# Side-chain substitutions in a minibinder for a bacterial STAS domain

The target was a STAS domain-containing protein from bacteria.

Target sequence: MIERSADRLNVSGAMVMDNARVLLGEGCAQMTKGDVVFDLSAVAEADSSAVAVMLGWLRHAVRIGAKVSFSGVPAGVLSLAELYGITALLPQA

Starting minibinder sequence: MSLAEEIIAELREKFGGKHPHYDKYIDDLEEFLEENPEADTPESLLEAIREFMIEQFDEYGDEMSEEEQFYLDFVYHFALLKAEEAIEAAQ

In silico complex, binder last:
Amino acid sequence: MIERSADRLNVSGAMVMDNARVLLGEGCAQMTKGDVVFDLSAVAEADSSAVAVMLGWLRHAVRIGAKVSFSGVPAGVLSLAELYGITALLPQA
Amino acid sequence: MSLAEEIIAELREKFGGKHPHYDKYIDDLEEFLEENPEADTPESLLEAIREFMIEQFDEYGDEMSEEEQFYLDFVYHFALLKAEEAIEAAQ
């Protein structure tokens, strides 16, 4: 689930295959032009689909002219990003 | 080498040979950049790669599997990152 407070989108619960499409849609729908931070500190569970969702949010940001960064990224997600060689693509606030 | 050629070389170093989808998407981007040689500054290259990426998802996104989208995102976001780094280096 994603709840917006000012220019922060607070993500909570799980980021897994079963809800990836919903999370992608929610983040894209609430994203605005300008600077936006996705706060992942309340994400309790994540698999590789979390990386796919984050990249999908970045793709939408490219389309609308938003500048996205992430905070509180779970260690497991960072480990997957490192395994894929794409840590630099996930700008952290 | 040109900046475009440098970006392609870095993509190949990072992703090349690790999966056929990476190689395909790198080849597609290289062909596009070769067809658009006027994009020869960091800023113009960024815009060209950005536009090409959006077109790929707009035209073919509904037909791409999740895996295909995943590998495309890796390659093209990395290319955008390198173009952005070149803009910053030129300042």
């Amino acid at each position: 689930m994603i709840e917006r407070s000012a220019d922060r989108l607070n993500v909570s619960g799980a980021m897994v295959m079963d809800n990836a499409r919903v999370l992608l849609g929610e983040g894209c729908a609430q994203m605005t032009k300008g600077d936006v931070v996705f706060d992942l500190s309340a994400v309790a569970e994540a698999d590789s689909s979390a990386v796919a969702v984050m990249l999908g949010w970045l793709r939408h940001a490219v389309r609308i002219g938003a500048k996205v960064s992430f905070s509180g990224v779970p260690a497991g997600v960072l480990s997957l990003a490192e395994l894929y060689g794409i840590t630099a693509l996930l700008p952290q606030a | 080498m040109s900046l475009a050629e440098e970006i392609i070389a870095e993509l190949r170093e990072k992703f090349g040979g690790k999966h056929p989808h990476y190689d395909k998407y790198i080849d597609d981007l290289e062909e596009f950049l070769e067809e658009n040689p006027e994009a020869d500054t960091p800023e113009s290259l960024l815009e060209a790669i950005r536009e090409f990426m959006i077109e790929q998802f707009d035209e073919y996104g509904d037909e791409m599997s999740e895996e295909e989208q995943f590998y495309l995102d890796f390659v093209y976001h990395f290319a955008l990152l390198k173009a952005e780094e070149a803009i910053e280096a030129a300042q």

All structures and binding changes described here came from a computational model assessing predicted interfaces, not from measurements.

## 1. His77 to Leu

The first candidate changed His77 to Leu in the binder's fourth helix, and it scored above the starting design. Histidine had hydrogen-bonded to the backbone of target Leu55 and rested against Leu58, Arg59 and Leu89. Leucine kept only the contacts with Leu58 and Leu89, which suggests that a nonpolar side chain suited this leucine-rich patch well enough to outweigh the lost bond. This candidate became the reference, the design on which further substitutions were made and judged.

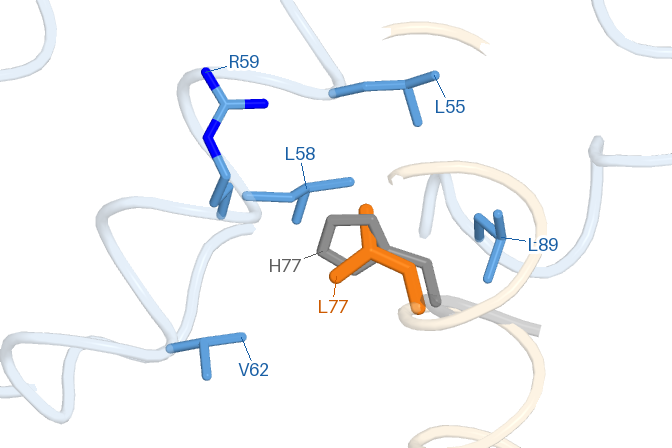
His77 to Leu, with the old side chain in gray, the new one in orange, and target Leu55, Leu58, Arg59, Val62 and Leu89 in blue. Dashes in these pictures mark polar contacts in a single prediction; only those that persist from model to model count as bonds in the text.

## 2. Leu77 to Trp

Changing binder Leu77 to Trp made predicted affinity far lower. Leucine had nestled against target Leu58 and Leu89, whereas with tryptophan the model could not place the binder reliably. The large indole ring may have been too bulky for the site. Leu77 stayed.

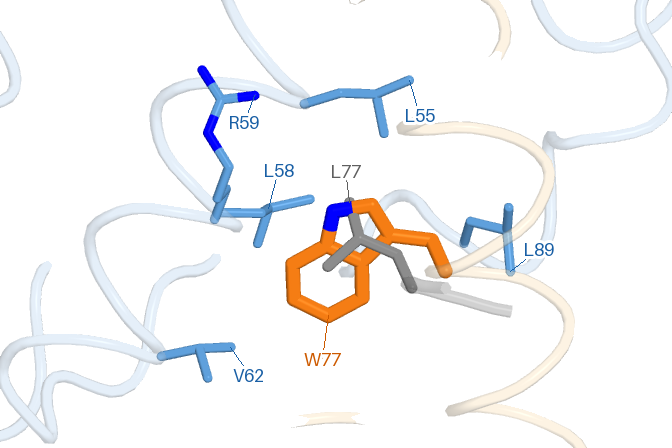
Leu77 to Trp, shown with target Leu55, Leu58, Arg59, Val62 and Leu89.

## 3. Met53 to Gln

With Met53 to Gln, in the binder's third helix, the candidate scored far below the reference. Methionine had lain against target Arg59, and the glutamine version gave no dependable binding arrangement. Arginine has a hydrocarbon stretch beneath its charged tip, which methionine probably accommodated better than a polar amide could. Met53 was retained.

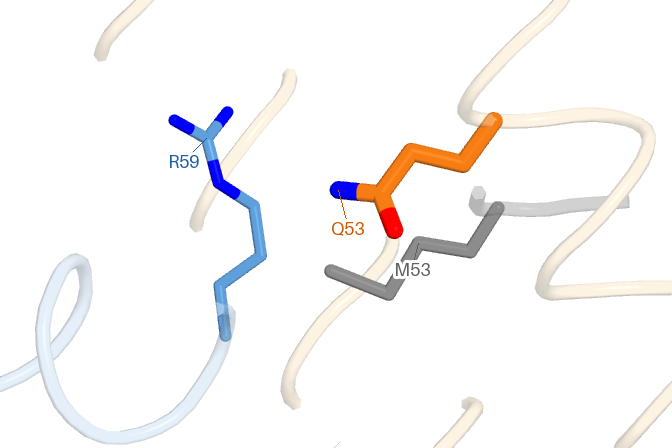
Met53 to Gln beside target Arg59.

## 4. Phe70 to Lys

The substitution Phe70 to Lys in the binder's fourth helix left the score about level. The ring had touched target Val51, Ala52, Leu55 and Tyr84, while lysine found no consistent partner. The contacts do not explain why losing that packing cost so little. The reference kept Phe70.

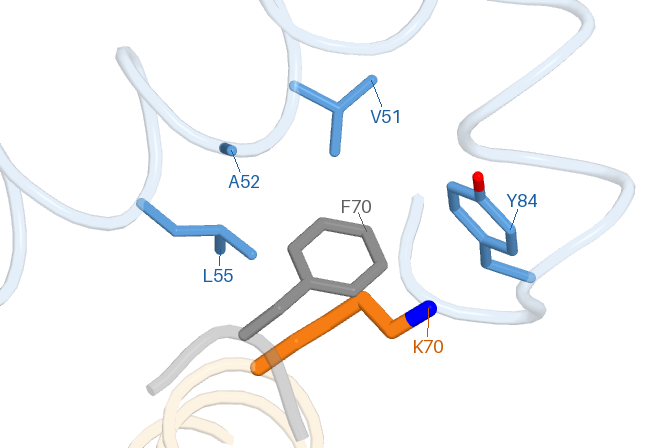
Phe70 to Lys, with target Val51, Ala52, Leu55 and Tyr84.

## 5. Lys14 to Thr

In the binder's first helix, Lys14 to Thr caused the modelled interface to deteriorate sharply. Lysine had donated a hydrogen bond to the backbone of Gly85, in a target loop. With threonine, the binder's position on the target became uncertain. Threonine can form hydrogen bonds too, but it was plausibly too short to reach this loop, and it was not carried forward.

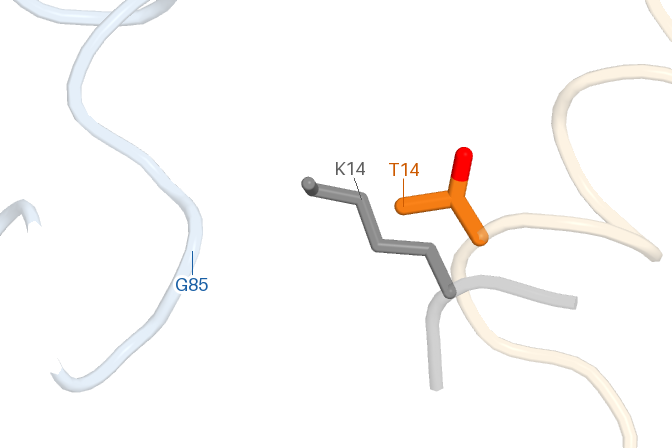
Lys14 to Thr near target Gly85.

## 6. Lys14 to Arg

At the same binder position, Lys14 to Arg scored on a par with the reference. Arginine made the same hydrogen bond to the backbone of target Gly85 that lysine had. Both are long, flexible donors, so the result was consistent with reach mattering here. Lys14 remained.

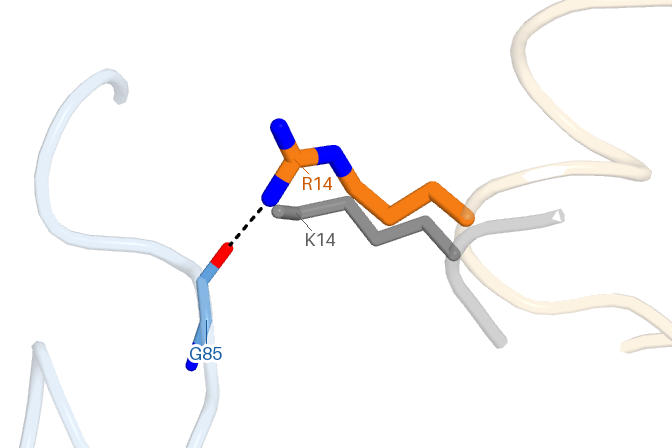
Lys14 to Arg, shown with target Gly85.

## 7. Leu81 to Val

The candidate carrying Leu81 to Val, in the binder's fourth helix, was inferior by the score. Leucine had contacted both Ala88 and Leu89 of the target, and the shorter valine reached only Leu89. Reduced packing was one possible cause; another was that valine, which branches next to the backbone, is less comfortable in a helix. Leu81 was kept.

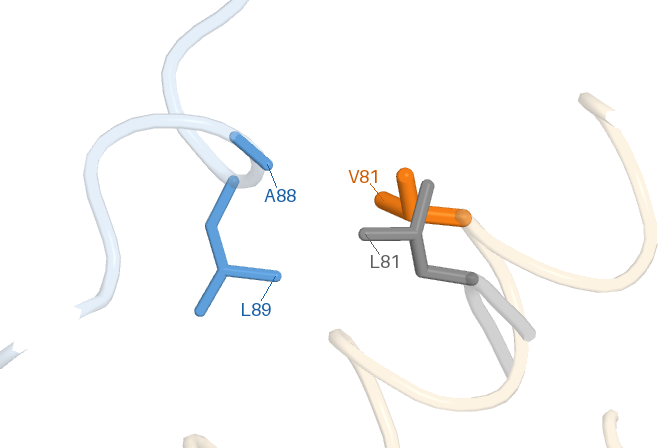
Leu81 to Val alongside target Ala88 and Leu89.

## 8. Phe74 to Thr

Changing Phe74 to Thr, also in the binder's fourth helix, made predicted affinity far higher. Phenylalanine had pressed against target Leu55, Tyr84 and Ile86, while threonine only grazed Leu55, Ile86 and Leu89. Meanwhile binder Phe70, one helical turn away, gained a contact with target Ile86.

One reading is that the ring at position 74 had crowded the interface, and a smaller residue let its neighbors settle against the target. A side chain can touch a good deal of surface and still be an awkward fit. This candidate became the reference.

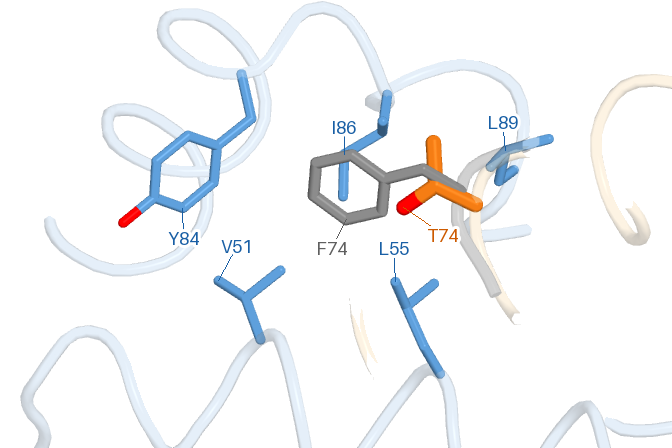
Phe74 to Thr, with target Val51, Leu55, Tyr84, Ile86 and Leu89.

## 9. Leu77 to Ile

Binder Leu77 to Ile made little difference to the score. In the current reference, leucine touched target Leu55, Leu58 and Leu89, and isoleucine met the same residues, as might be expected from their similar size and chemistry. Binder Leu81 lost its contacts with target Ala88 and Leu89, at no evident net cost. The reference retained Leu77.

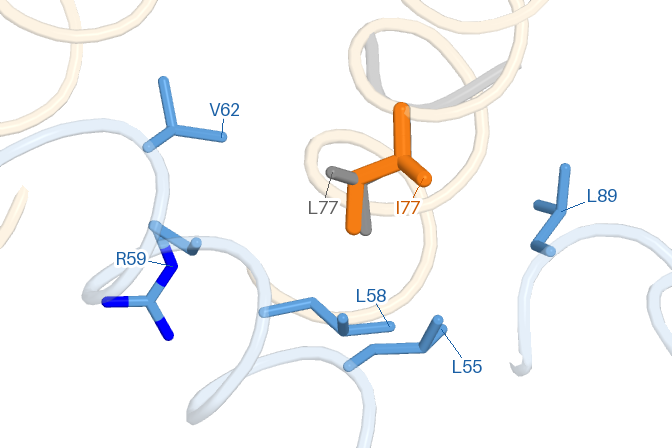
Leu77 to Ile among target Leu55, Leu58, Arg59, Val62 and Leu89.

## 10. Glu66 to Leu

With Glu66 to Leu, near the start of the binder's fourth helix, the modelled interface improved. Glutamate had formed a salt bridge with target Arg21. Leucine instead tucked against target Met17, Ser49 and Ala52, and Arg21 gained a hydrogen bond to the backbone of binder Met64.

Salt bridges exposed to water often contribute little, so covering a largely nonpolar patch while still giving the arginine a partner was probably a favorable trade. Leu66 joined Leu77 and Thr74 in the new reference.

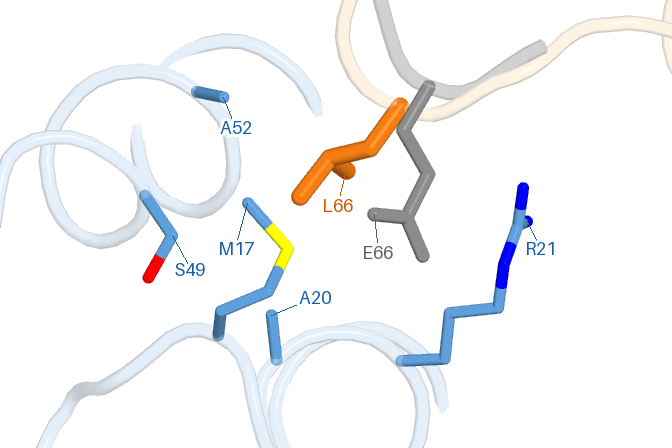
Glu66 to Leu, with target Met17, Ala20, Arg21, Ser49 and Ala52.

## 11. Lys14 to Gln

After binder Lys14 to Gln, predicted affinity was essentially unchanged. Lysine had both leaned on target Gly85 and hydrogen-bonded to its backbone, and glutamine preserved the bond. Because glutamine is neutral, the results at this position pointed to a need for a sufficiently long donor, with positive charge optional. Lys14 stayed in place.

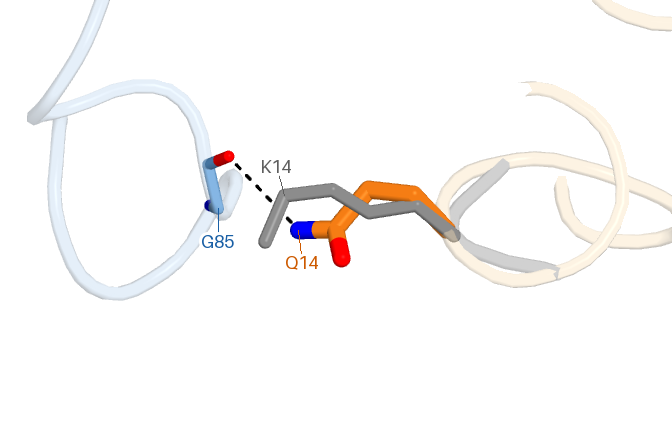
Lys14 to Gln beside target Gly85.

## 12. Leu81 to Asn

The binder substitution Leu81 to Asn scored about the same as the reference. Asparagine merely brushed target Ala88 and Leu89, where leucine had made fuller contact. This weakened the idea that lost packing explained the valine result, and asparagine is no strong helix former either. The reference had changed between the two tests, and the contacts alone do not account for the difference. Leu81 was retained.

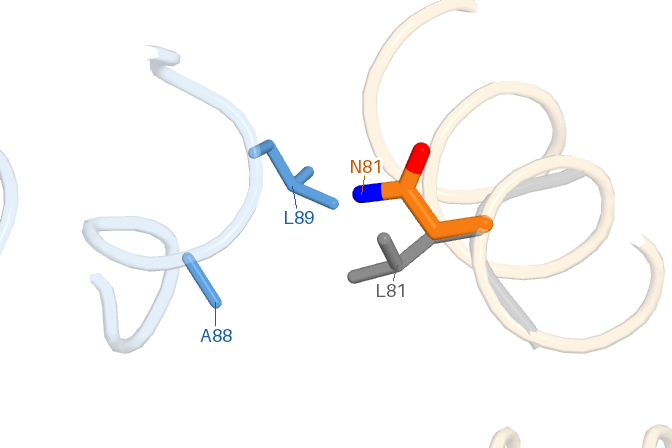
Leu81 to Asn near target Ala88 and Leu89.

## 13. Phe57 to Tyr

In the binder's third helix, Phe57 to Tyr was neither clearly superior nor inferior by the score. Either ring lay against target Arg59, and the added hydroxyl picked up no new target contact. The shared aromatic face seemed to do the same job in both. The reference kept Phe57.

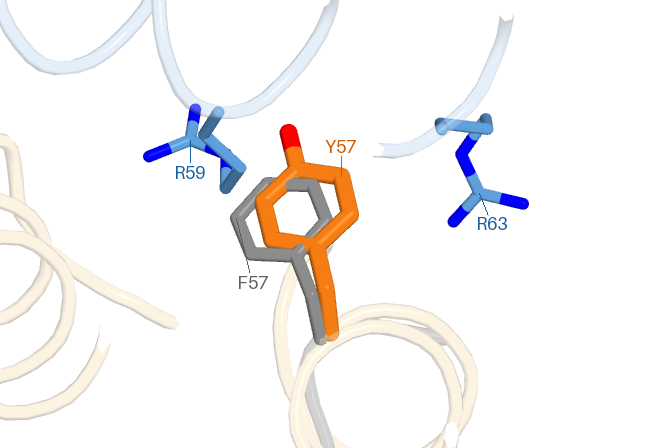
Phe57 to Tyr, shown with target Arg59 and Arg63.

## 14. Phe15 to Tyr

Changing Phe15 to Tyr in the binder's first helix left predicted affinity roughly where it was. Phenylalanine had touched target Ile86, whereas tyrosine hydrogen-bonded to the backbone of target Gly85, and binder Lys14 lost its own bond to that residue. Binder Phe70 and Thr74 also gained contacts with target Val51 and Ile86, respectively. One donor apparently replaced another with no net benefit, and Phe15 remained.

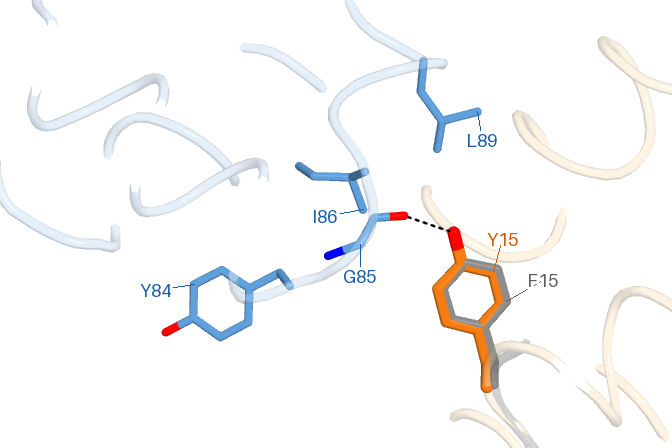
Phe15 to Tyr, with target Tyr84, Gly85, Ile86 and Leu89.

## 15. Leu66 to Asp

The candidate with binder Leu66 to Asp scored below the reference. Aspartate formed a salt bridge with target Arg21, but leucine's contacts with target Met17, Ser49 and Ala52 disappeared, as did the bond from the backbone of binder Met64 to Arg21. Both acidic residues had now ranked behind leucine, supporting the inference that the packing and backbone bond together were worth more than the charge pair. Leu66 stayed.

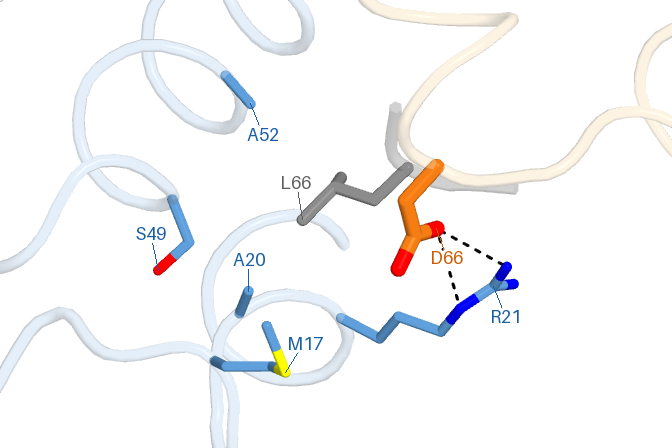
Leu66 to Asp among target Met17, Ala20, Arg21, Ser49 and Ala52.

## 16. Leu81 to Met

With binder Leu81 to Met, the score held about steady. Methionine, another nonpolar residue at ease in a helix, reached target Ala88 and Leu89 just as leucine had. The substitution was not adopted.

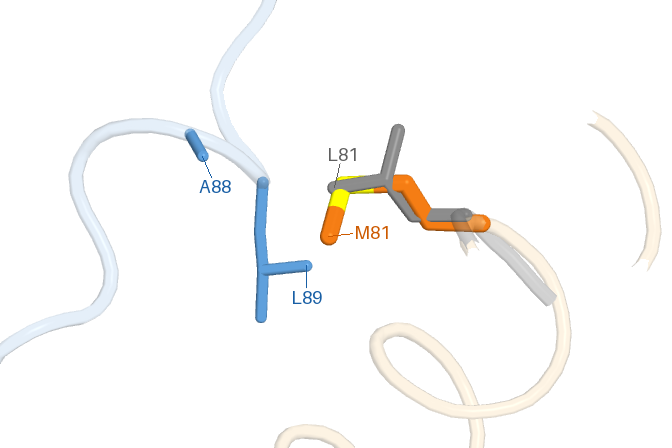
Leu81 to Met alongside target Ala88 and Leu89.

## What this target wants from a binder

The best design was candidate 10, which combined His77 to Leu, Phe74 to Thr and Glu66 to Leu. It scored far above the starting design, and its interface was predicted with confidence.

Final minibinder sequence: MSLAEEIIAELREKFGGKHPHYDKYIDDLEEFLEENPEADTPESLLEAIREFMIEQFDEYGDEMSLEEQFYLDTVYLFALLKAEEAIEAAQ

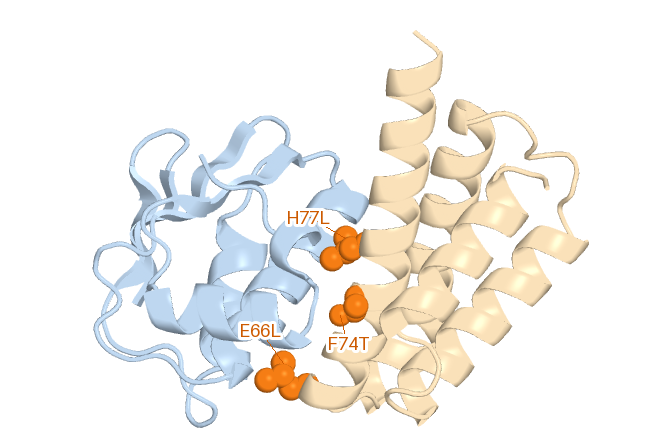
The whole final complex, with the target in pale blue, the binder in pale orange and the side chains that differ from the start as orange spheres.

The predictions favored moderately sized side chains along the binder's fourth helix. Position 77 did best with Leu or Ile against target Leu55, Leu58 and Leu89, less well with His and very poorly with Trp. At binder position 74, small Thr was strongly preferred to Phe. At position 66, Leu against target Met17, Ser49 and Ala52 outranked either acid paired with target Arg21.

Elsewhere on the binder, the model favored a long hydrogen-bond donor at position 14 (Lys, Arg or Gln) for the backbone of target Gly85, and Met at 53 against target Arg59, with Phe or Tyr beside it at 57. Binder Asp58 and Asp73 formed salt bridges with target Arg63 and Arg59, respectively, though their importance was never tested. Binder positions 15, 70 and 81 each tolerated some change, although Val at 81 scored lower.

Overall, the predictions favored aliphatic packing at binder positions 66 and 77, and avoiding bulky rings at 74 and 77, acids at 66, Gln at 53 and Thr at 14.